The starting design was an 80-residue minibinder whose two helices lay against an HTH LysR-type domain-containing protein.

Target sequence: MNRRLPPLNALKAFEAAARHGNFSAAASALYVTHGAISRQIQQLEQWLGVELFERHGRRVRLSAAGQSYLPAIQAALDSIAGATEKLTARKQGRRLNINVTPTLAMHWLLPRLTRFQLRYPGVELRLATSDASINK

Starting binder sequence: SEEDEEMERLFDIRLRGMYAALEILEQIVRQIKFRYGGNPGNREIVRDAIAMAEDLRREVRRSDERYDEFLEEVEERRRQ

The two are predicted to dock like this:
Amino acid sequence: MNRRLPPLNALKAFEAAARHGNFSAAASALYVTHGAISRQIQQLEQWLGVELFERHGRRVRLSAAGQSYLPAIQAALDSIAGATEKLTARKQGRRLNINVTPTLAMHWLLPRLTRFQLRYPGVELRLATSDASINK
Amino acid sequence: SEEDEEMERLFDIRLRGMYAALEILEQIVRQIKFRYGGNPGNREIVRDAIAMAEDLRREVRRSDERYDEFLEEVEERRRQ
């Protein structure tokens, strides 16, 4: 049986925009341009035939349809992420692997991660930088 | 004005770093929930990871609100 699914990248854009409340924030979180987020949201809305957001300046708010759709999309993305983590866990051991992209993010991360690791030294964090590969 | 444009650039740069950091903290929370969240003996590490991300989220919200307030002030000056 063929699954009828909207574009998966558009679902990711929808979830990030809903979580952050503006398209620039979603773009930053997903390491793409504002135009890419806007295009993905527009594609999703066209595919669904409904608007998911109402725009106010820099900010967006979920429409009623967006509010009803979001929990299912978040659960689906979390399920995929969980299955992926389970599949790769035995090769990674207890290490958490994290992509760190912009240098300015470290300013906000480092104090918090340091405090967390002091309390939970058994949790190993591995940070990788990938700034150069974000905007293509 | 040039001063207003420079301030907008500074808000934008700061917020982009903060949003990227928040996404990374949310990735950490998801991984910790997956690896530790099935065992009630690990509730503290999961709770503390969530709190860490929420602390940054509050900072992001405040900074984003200040940027909105700044933009409204610029608009108000232009109407006068």

Helix 1 supplied most of the hydrophobic interface, setting A21, I24, L25 and I28 against a surface formed by the target's I98, V100, A105, W108, L109 and L113. Further along, F34 and R35 met the region around target E85. Helix 2 rested M52 and L56 against target R112 and used acidic side chains to pair with the target's R58, R59, R112 and R119. The structures and binding effects described here may be plausible, but all were computed and none was measured.

The first design carried R16->Q in helix 1, and predicted affinity was essentially unchanged. The arginine had only grazed target S28, and the glutamine brushed target S28 and L104 just as lightly. Neither side chain seemed to contribute much, and the starting design remained the running best.

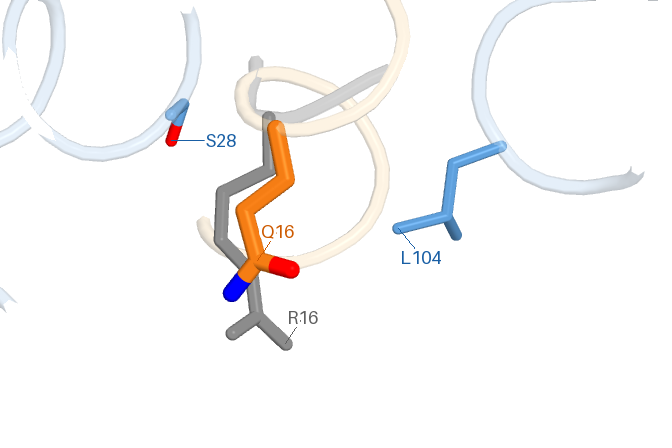
R16->Q beside target S28 and L104, with the old side chain in gray, the new one in orange and target residues in blue. In every panel, a dashed line is a polar contact in that particular model; only those that persist from model to model count as bonds in the text.

Making I13->L and A21->F together in helix 1 gave a far lower predicted affinity. I13 had leaned on target L104, while A21 had nestled among target A105, W108 and L109. The altered binder could not be placed reliably, so there were no new contacts to trust. A phenyl ring probably could not fit where the alanine's methyl group had been, although the swaps were not separated. Both were dropped.

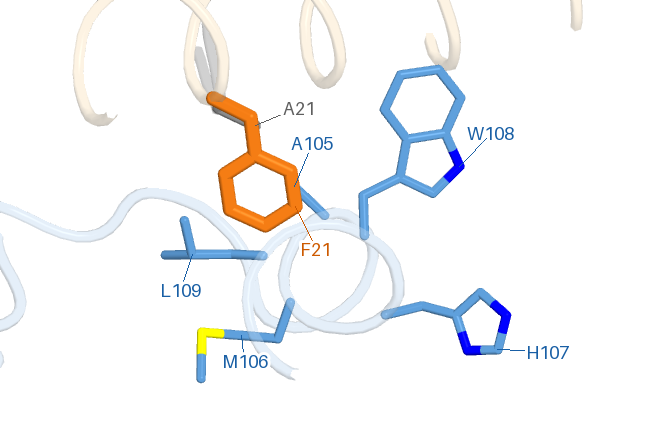
A21->F with target A105, W108, L109 and their neighbors.

The pair I13->V in helix 1 and R57->L in helix 2 was expected to make little difference. Valine kept the contact with target L104 despite being a carbon shorter. R57 had made only glancing contact with target R19, and leucine found no consistent partner. Binder I24 shifted from target V100 to T101, and binder Q31 came against target E85, with no evident net benefit. Neither swap was kept.

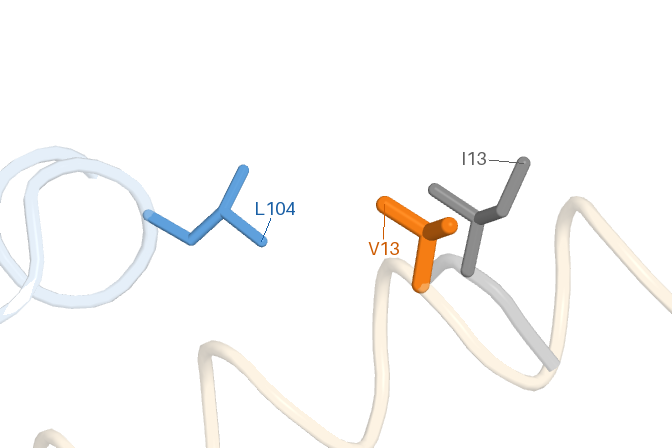
I13->V next to target L104.

With D48->F in helix 2, predicted affinity stayed about level. The aspartate had formed a salt bridge with target R119 and a hydrogen bond with target Y120. Phenylalanine instead spread across target R115, F116, R119 and Y120, while binder I24, A49 and M52 each lost some packing. It looked like an even trade of old interactions for new, and the running best stood.

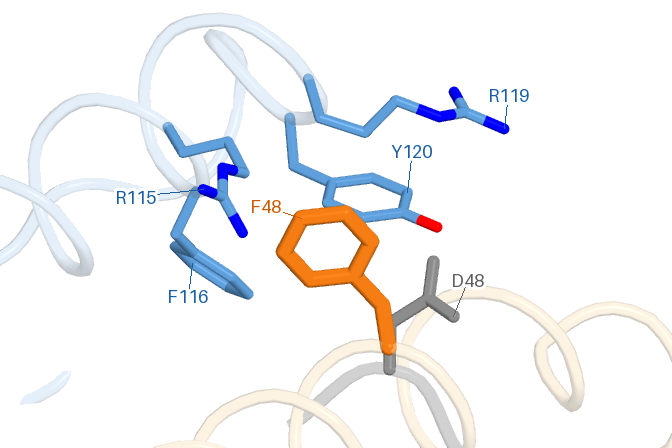
D48->F among target R115, F116, R119 and Y120.

The next design combined Y19->W and Q31->R in helix 1, and its predicted affinity was higher. Tryptophan lay against target H20 and A25 as tyrosine had, though without the hydrogen bond to target N22. Arginine preserved the glutamine's contact with target L96 and its hydrogen bond to the backbone of target N97. It also packed against target I98 and E85 and formed a salt bridge with the latter. Elsewhere, binder I45 moved from target F116 to V123.

Arginine suited this spot chemically, offering a long aliphatic stem to the hydrophobic residues and a positive tip to the glutamate. That made it a tempting explanation, but neither swap was tested alone, so the credit belonged to the pair. This design became the running best.

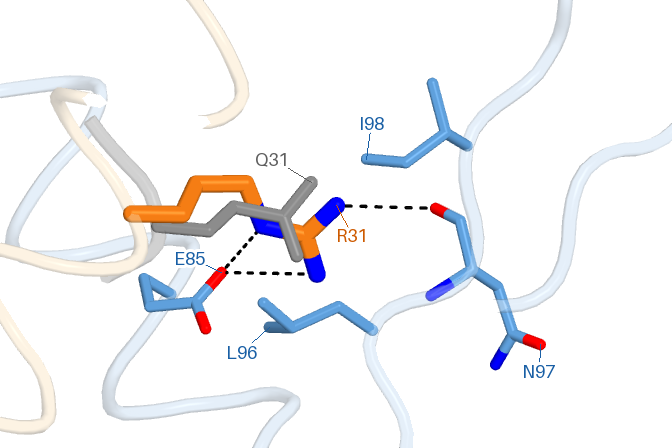
Q31->R with target E85, L96, N97 and I98.

On that background, D64->F in helix 2 was expected to hurt. The aspartate had paired with target R58 and R59, with a backbone hydrogen bond to R58 as well. Phenylalanine gave these up and settled against target S24 and A25. Binder W19 gained some packing, while binder E23, R31 and F34 lost some. The ring apparently could not make up for the missing charge pairing, and D64 stayed.

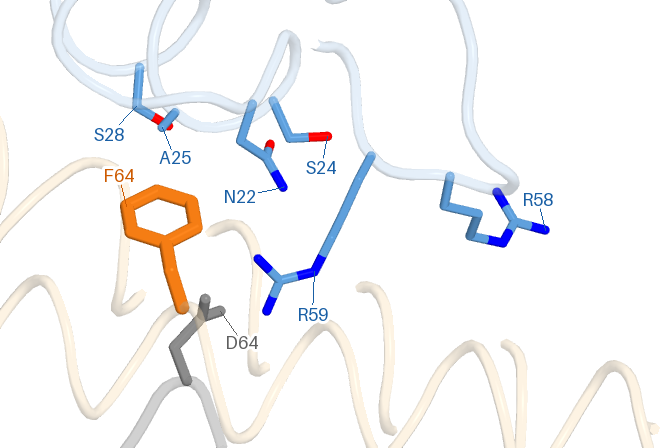
D64->F with target S24, A25, R58, R59 and nearby residues.

R35->K, in helix 1, lowered predicted affinity. In the running best, the arginine made a salt bridge with target E85, hydrogen-bonded to the backbone of target R94 and lay against target L96. Lysine reached the backbone of target G93 and R94 but let go of both E85 and L96. Positive charge alone seemed insufficient, perhaps because the broad guanidinium group could engage the acid and the loop at once. The arginine was retained.

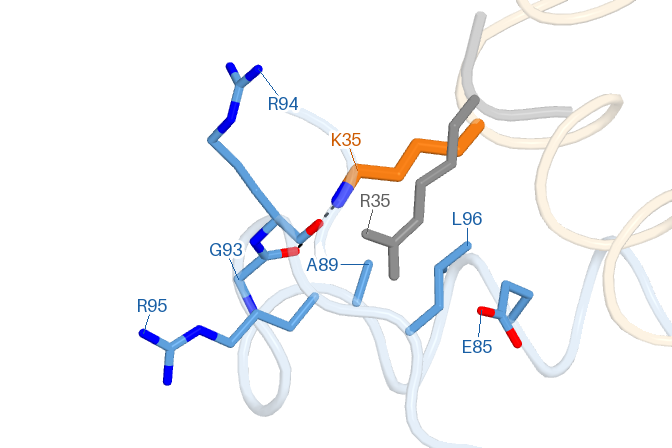
R35->K near target E85 and the stretch from G93 to L96.

Another design tried D64->A, which was expected to reduce affinity sharply. The links to target R58 and R59 disappeared, leaving alanine against target A25. The disturbance reached helix 1, where W19 gained contacts but E23 lost its salt bridge with target R19 and A20 left target P102. Since both a large and a small nonpolar residue had fared worse at position 64, the missing carboxylate was the likely common cause. The swap was discarded.

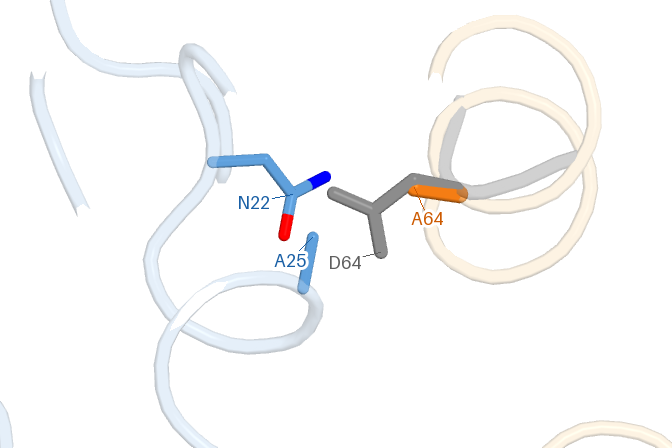
D64->A near target N22 and A25, with the old binder overlaid on the new pose.

Predicted affinity hardly moved with D68->E, a turn further along helix 2. Aspartate had bridged to target R58 and R59, whereas the longer glutamate paired only with R59, and binder D64 lost its backbone hydrogen bond to target R58. The basic patch seemed to tolerate altered geometry when the negative charge remained. The running best was unchanged.

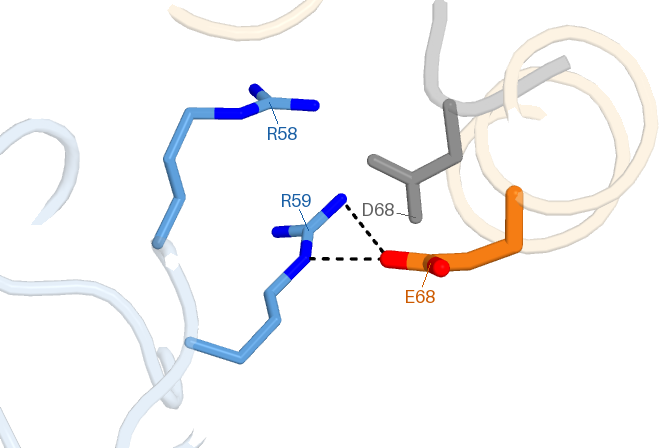
D68->E beside target R58 and R59.

Introducing Q27->W in helix 1 led to lower predicted affinity. Glutamine had scarcely reached target I98, and tryptophan found a new partner in target L127. However, binder A20 and I24 lost their packing against target P102 and V100, respectively, and binder R31 lost its hydrogen bond to the target's N97 backbone. Accommodating the indole may have nudged the helix out of place, and the swap was not kept.

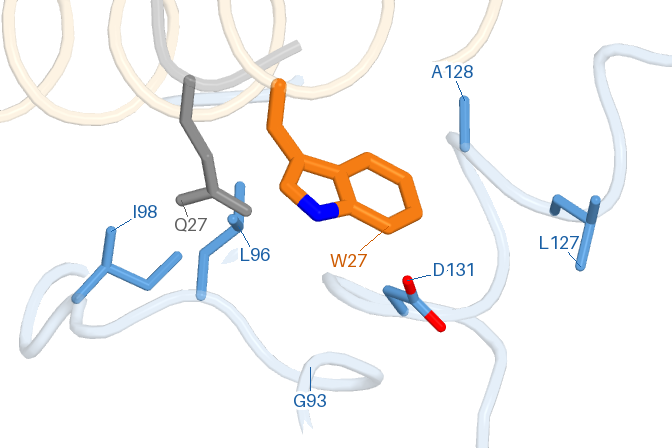
Q27->W with target L96, I98, L127 and surrounding residues.

L56->F, in helix 2, was expected to enhance affinity. In the running best the leucine packed only against target R112, its contact with target W108 having come and gone between models. Phenylalanine reached both. A larger, flat ring plausibly filled the space beside the tryptophan and the arginine more fully, enough to outweigh the loss of the salt bridge between binder D55 and target R112. F56 joined W19 and R31 in the running best.

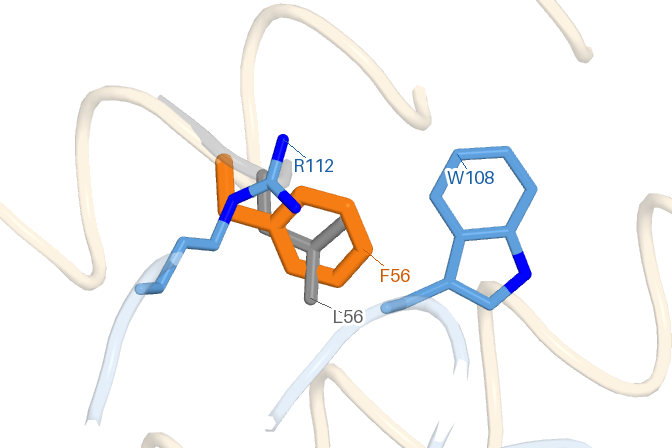
L56->F beside target W108 and R112.

A design pairing Q27->I in helix 1 with L71->W in helix 2 had much lower predicted affinity. Isoleucine, like glutamine, only skimmed target I98. L71 had lightly touched target R58, and tryptophan lay against target G57 instead, while binder R35 lost a hydrogen bond to the backbone of target R95. These modest changes did not explain so large a drop or show which swap caused it. Neither was carried forward.

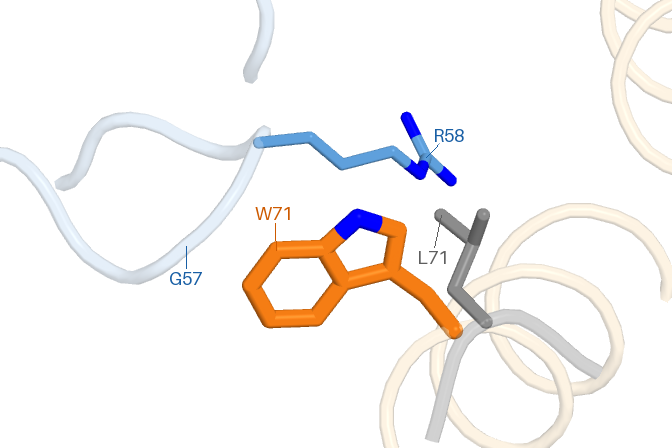
L71->W next to target G57 and R58.

The swap A20->Q in helix 1 was expected to help. Alanine had touched only target P102. Glutamine kept that contact, extended to target S28 and Y31, and hydrogen-bonded to the S28 backbone, with no losses elsewhere. There was evidently room here for a longer side chain, and the gain probably came from spanning separate stretches of the target while giving the amide a polar partner. This became the new running best.

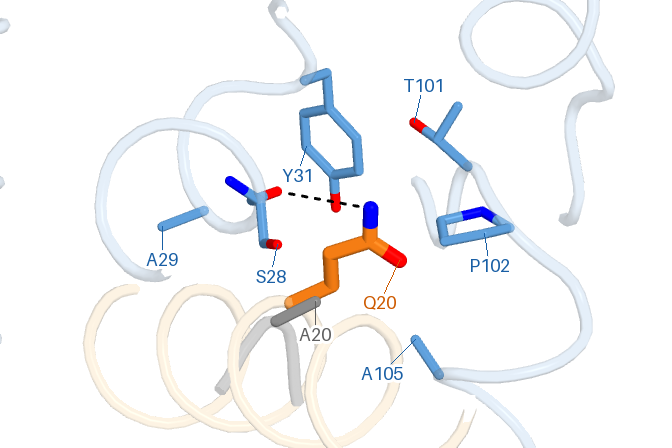
A20->Q with target S28, Y31, P102 and their neighbors.

R16->Q was then tried on this background and left predicted affinity about where it was. As before, a faint contact with target S28 became faint contacts with target S28 and L104. Having W19 and Q20 a turn away did not appear to make the position any more important, and R16 stayed.

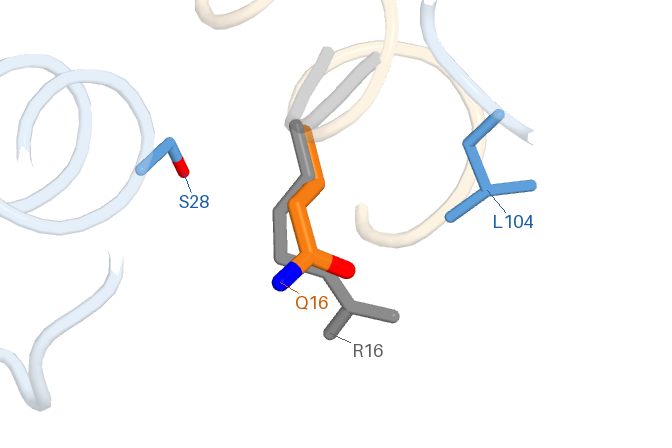
R16->Q alongside target S28 and L104.

E44->D, in helix 2, was expected neither to help nor to hurt. The shorter acid lost the salt bridge to target R119 but kept the backbone hydrogen bond and packing with target Y120. That bridge seemed dispensable, possibly because binder D48 also paired with the same arginine. The running best kept its glutamate.

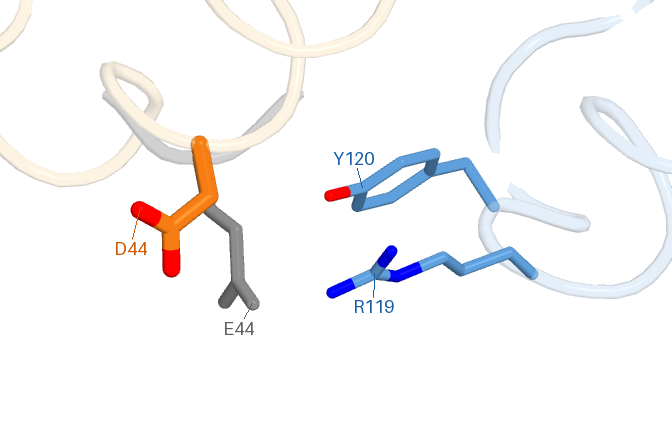
E44->D near target R119 and Y120.

With D68->L in helix 2, predicted affinity fell steeply. Leucine still lay against target R58 and R59 but could not form the aspartate's salt bridges. Binder E65 picked up a bridge to target R59 and binder L71 packed against target R58, while binder L25, R31 and E44 lost contacts further away. Set beside the tolerated glutamate, this suggested that position 68 needed a negative charge more than a particular shape. The swap was rejected.

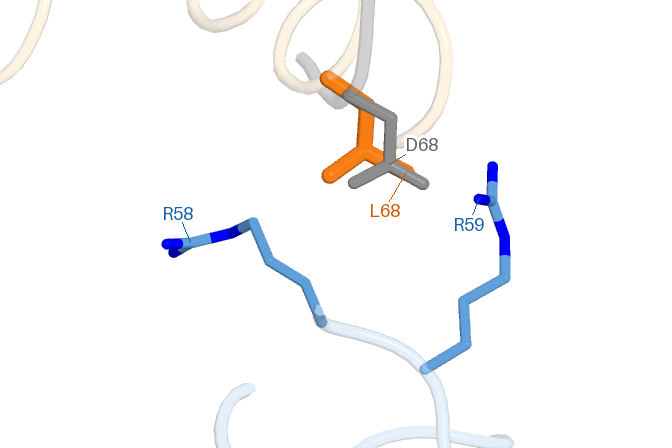
D68->L beside target R58 and R59.

F34->E, in helix 1, was expected to reduce affinity greatly. The ring had covered G82, E85 and K86 on a target helix, where glycine's lack of a side chain left room for it. Glutamate still touched target G82 and E85 but lost K86, and binder R35 lost its hydrogen bond to the target's R95 backbone. Removing a broad nonpolar face and placing an acid beside target E85 probably both counted against it, so F34 stayed.

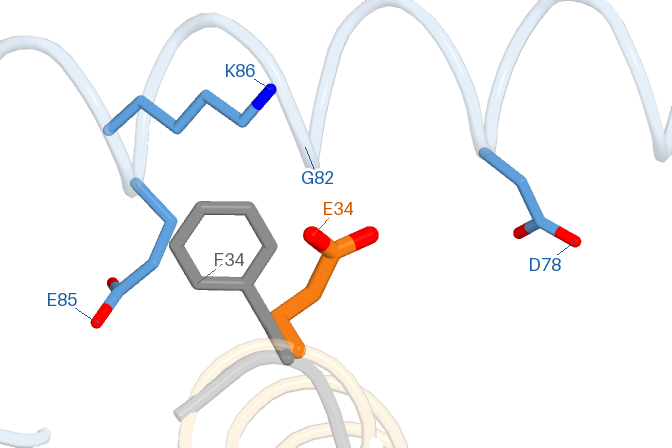
F34->E with target D78, G82, E85 and K86.

The best design overall was the one carrying Y19->W, A20->Q, Q31->R and L56->F. Its predicted affinity was far higher than that of the starting design, and its interface was modelled with confidence.

Final binder sequence: SEEDEEMERLFDIRLRGMWQALEILEQIVRRIKFRYGGNPGNREIVRDAIAMAEDFRREVRRSDERYDEFLEEVEERRRQ

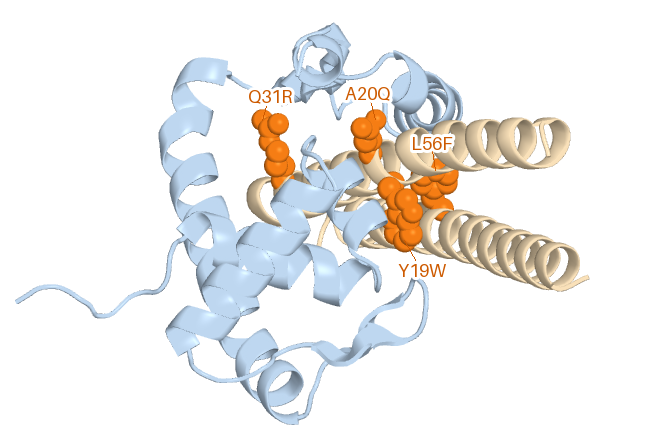
The whole final complex, with the target in pale blue, the binder in pale orange and the side chains that differ from the start as orange spheres.

Taken together, the predictions favored a binder with a close-fitting hydrophobic center and well-matched polar groups around it. Binder A21, I24, L25, I28 and M52 carried that center against the target surface from I98 to F116, although most of these were never varied. Phenylalanine was preferred at 56, against target W108 and R112, and at 34, over target G82. Glutamine at 20 did better than alanine, reaching the target's S28 backbone. Tryptophan at 19 and arginine at 31 were favored as a pair, with R31 joining R35 around target E85. Acids at 64 and 68, facing target R58 and R59, were among the clearest preferences, with either aspartate or glutamate serving at 68.

The predictions argued against nonpolar replacements for those acids, lysine at 35, glutamate at 34 and tryptophan at 27. Bulk at 21 or 71 was also suspect, though each was tried only alongside another swap. Positions 16, 44, 48 and 57 accepted the substitutions tried, as did 13 with valine, but none offered a gain in predicted affinity.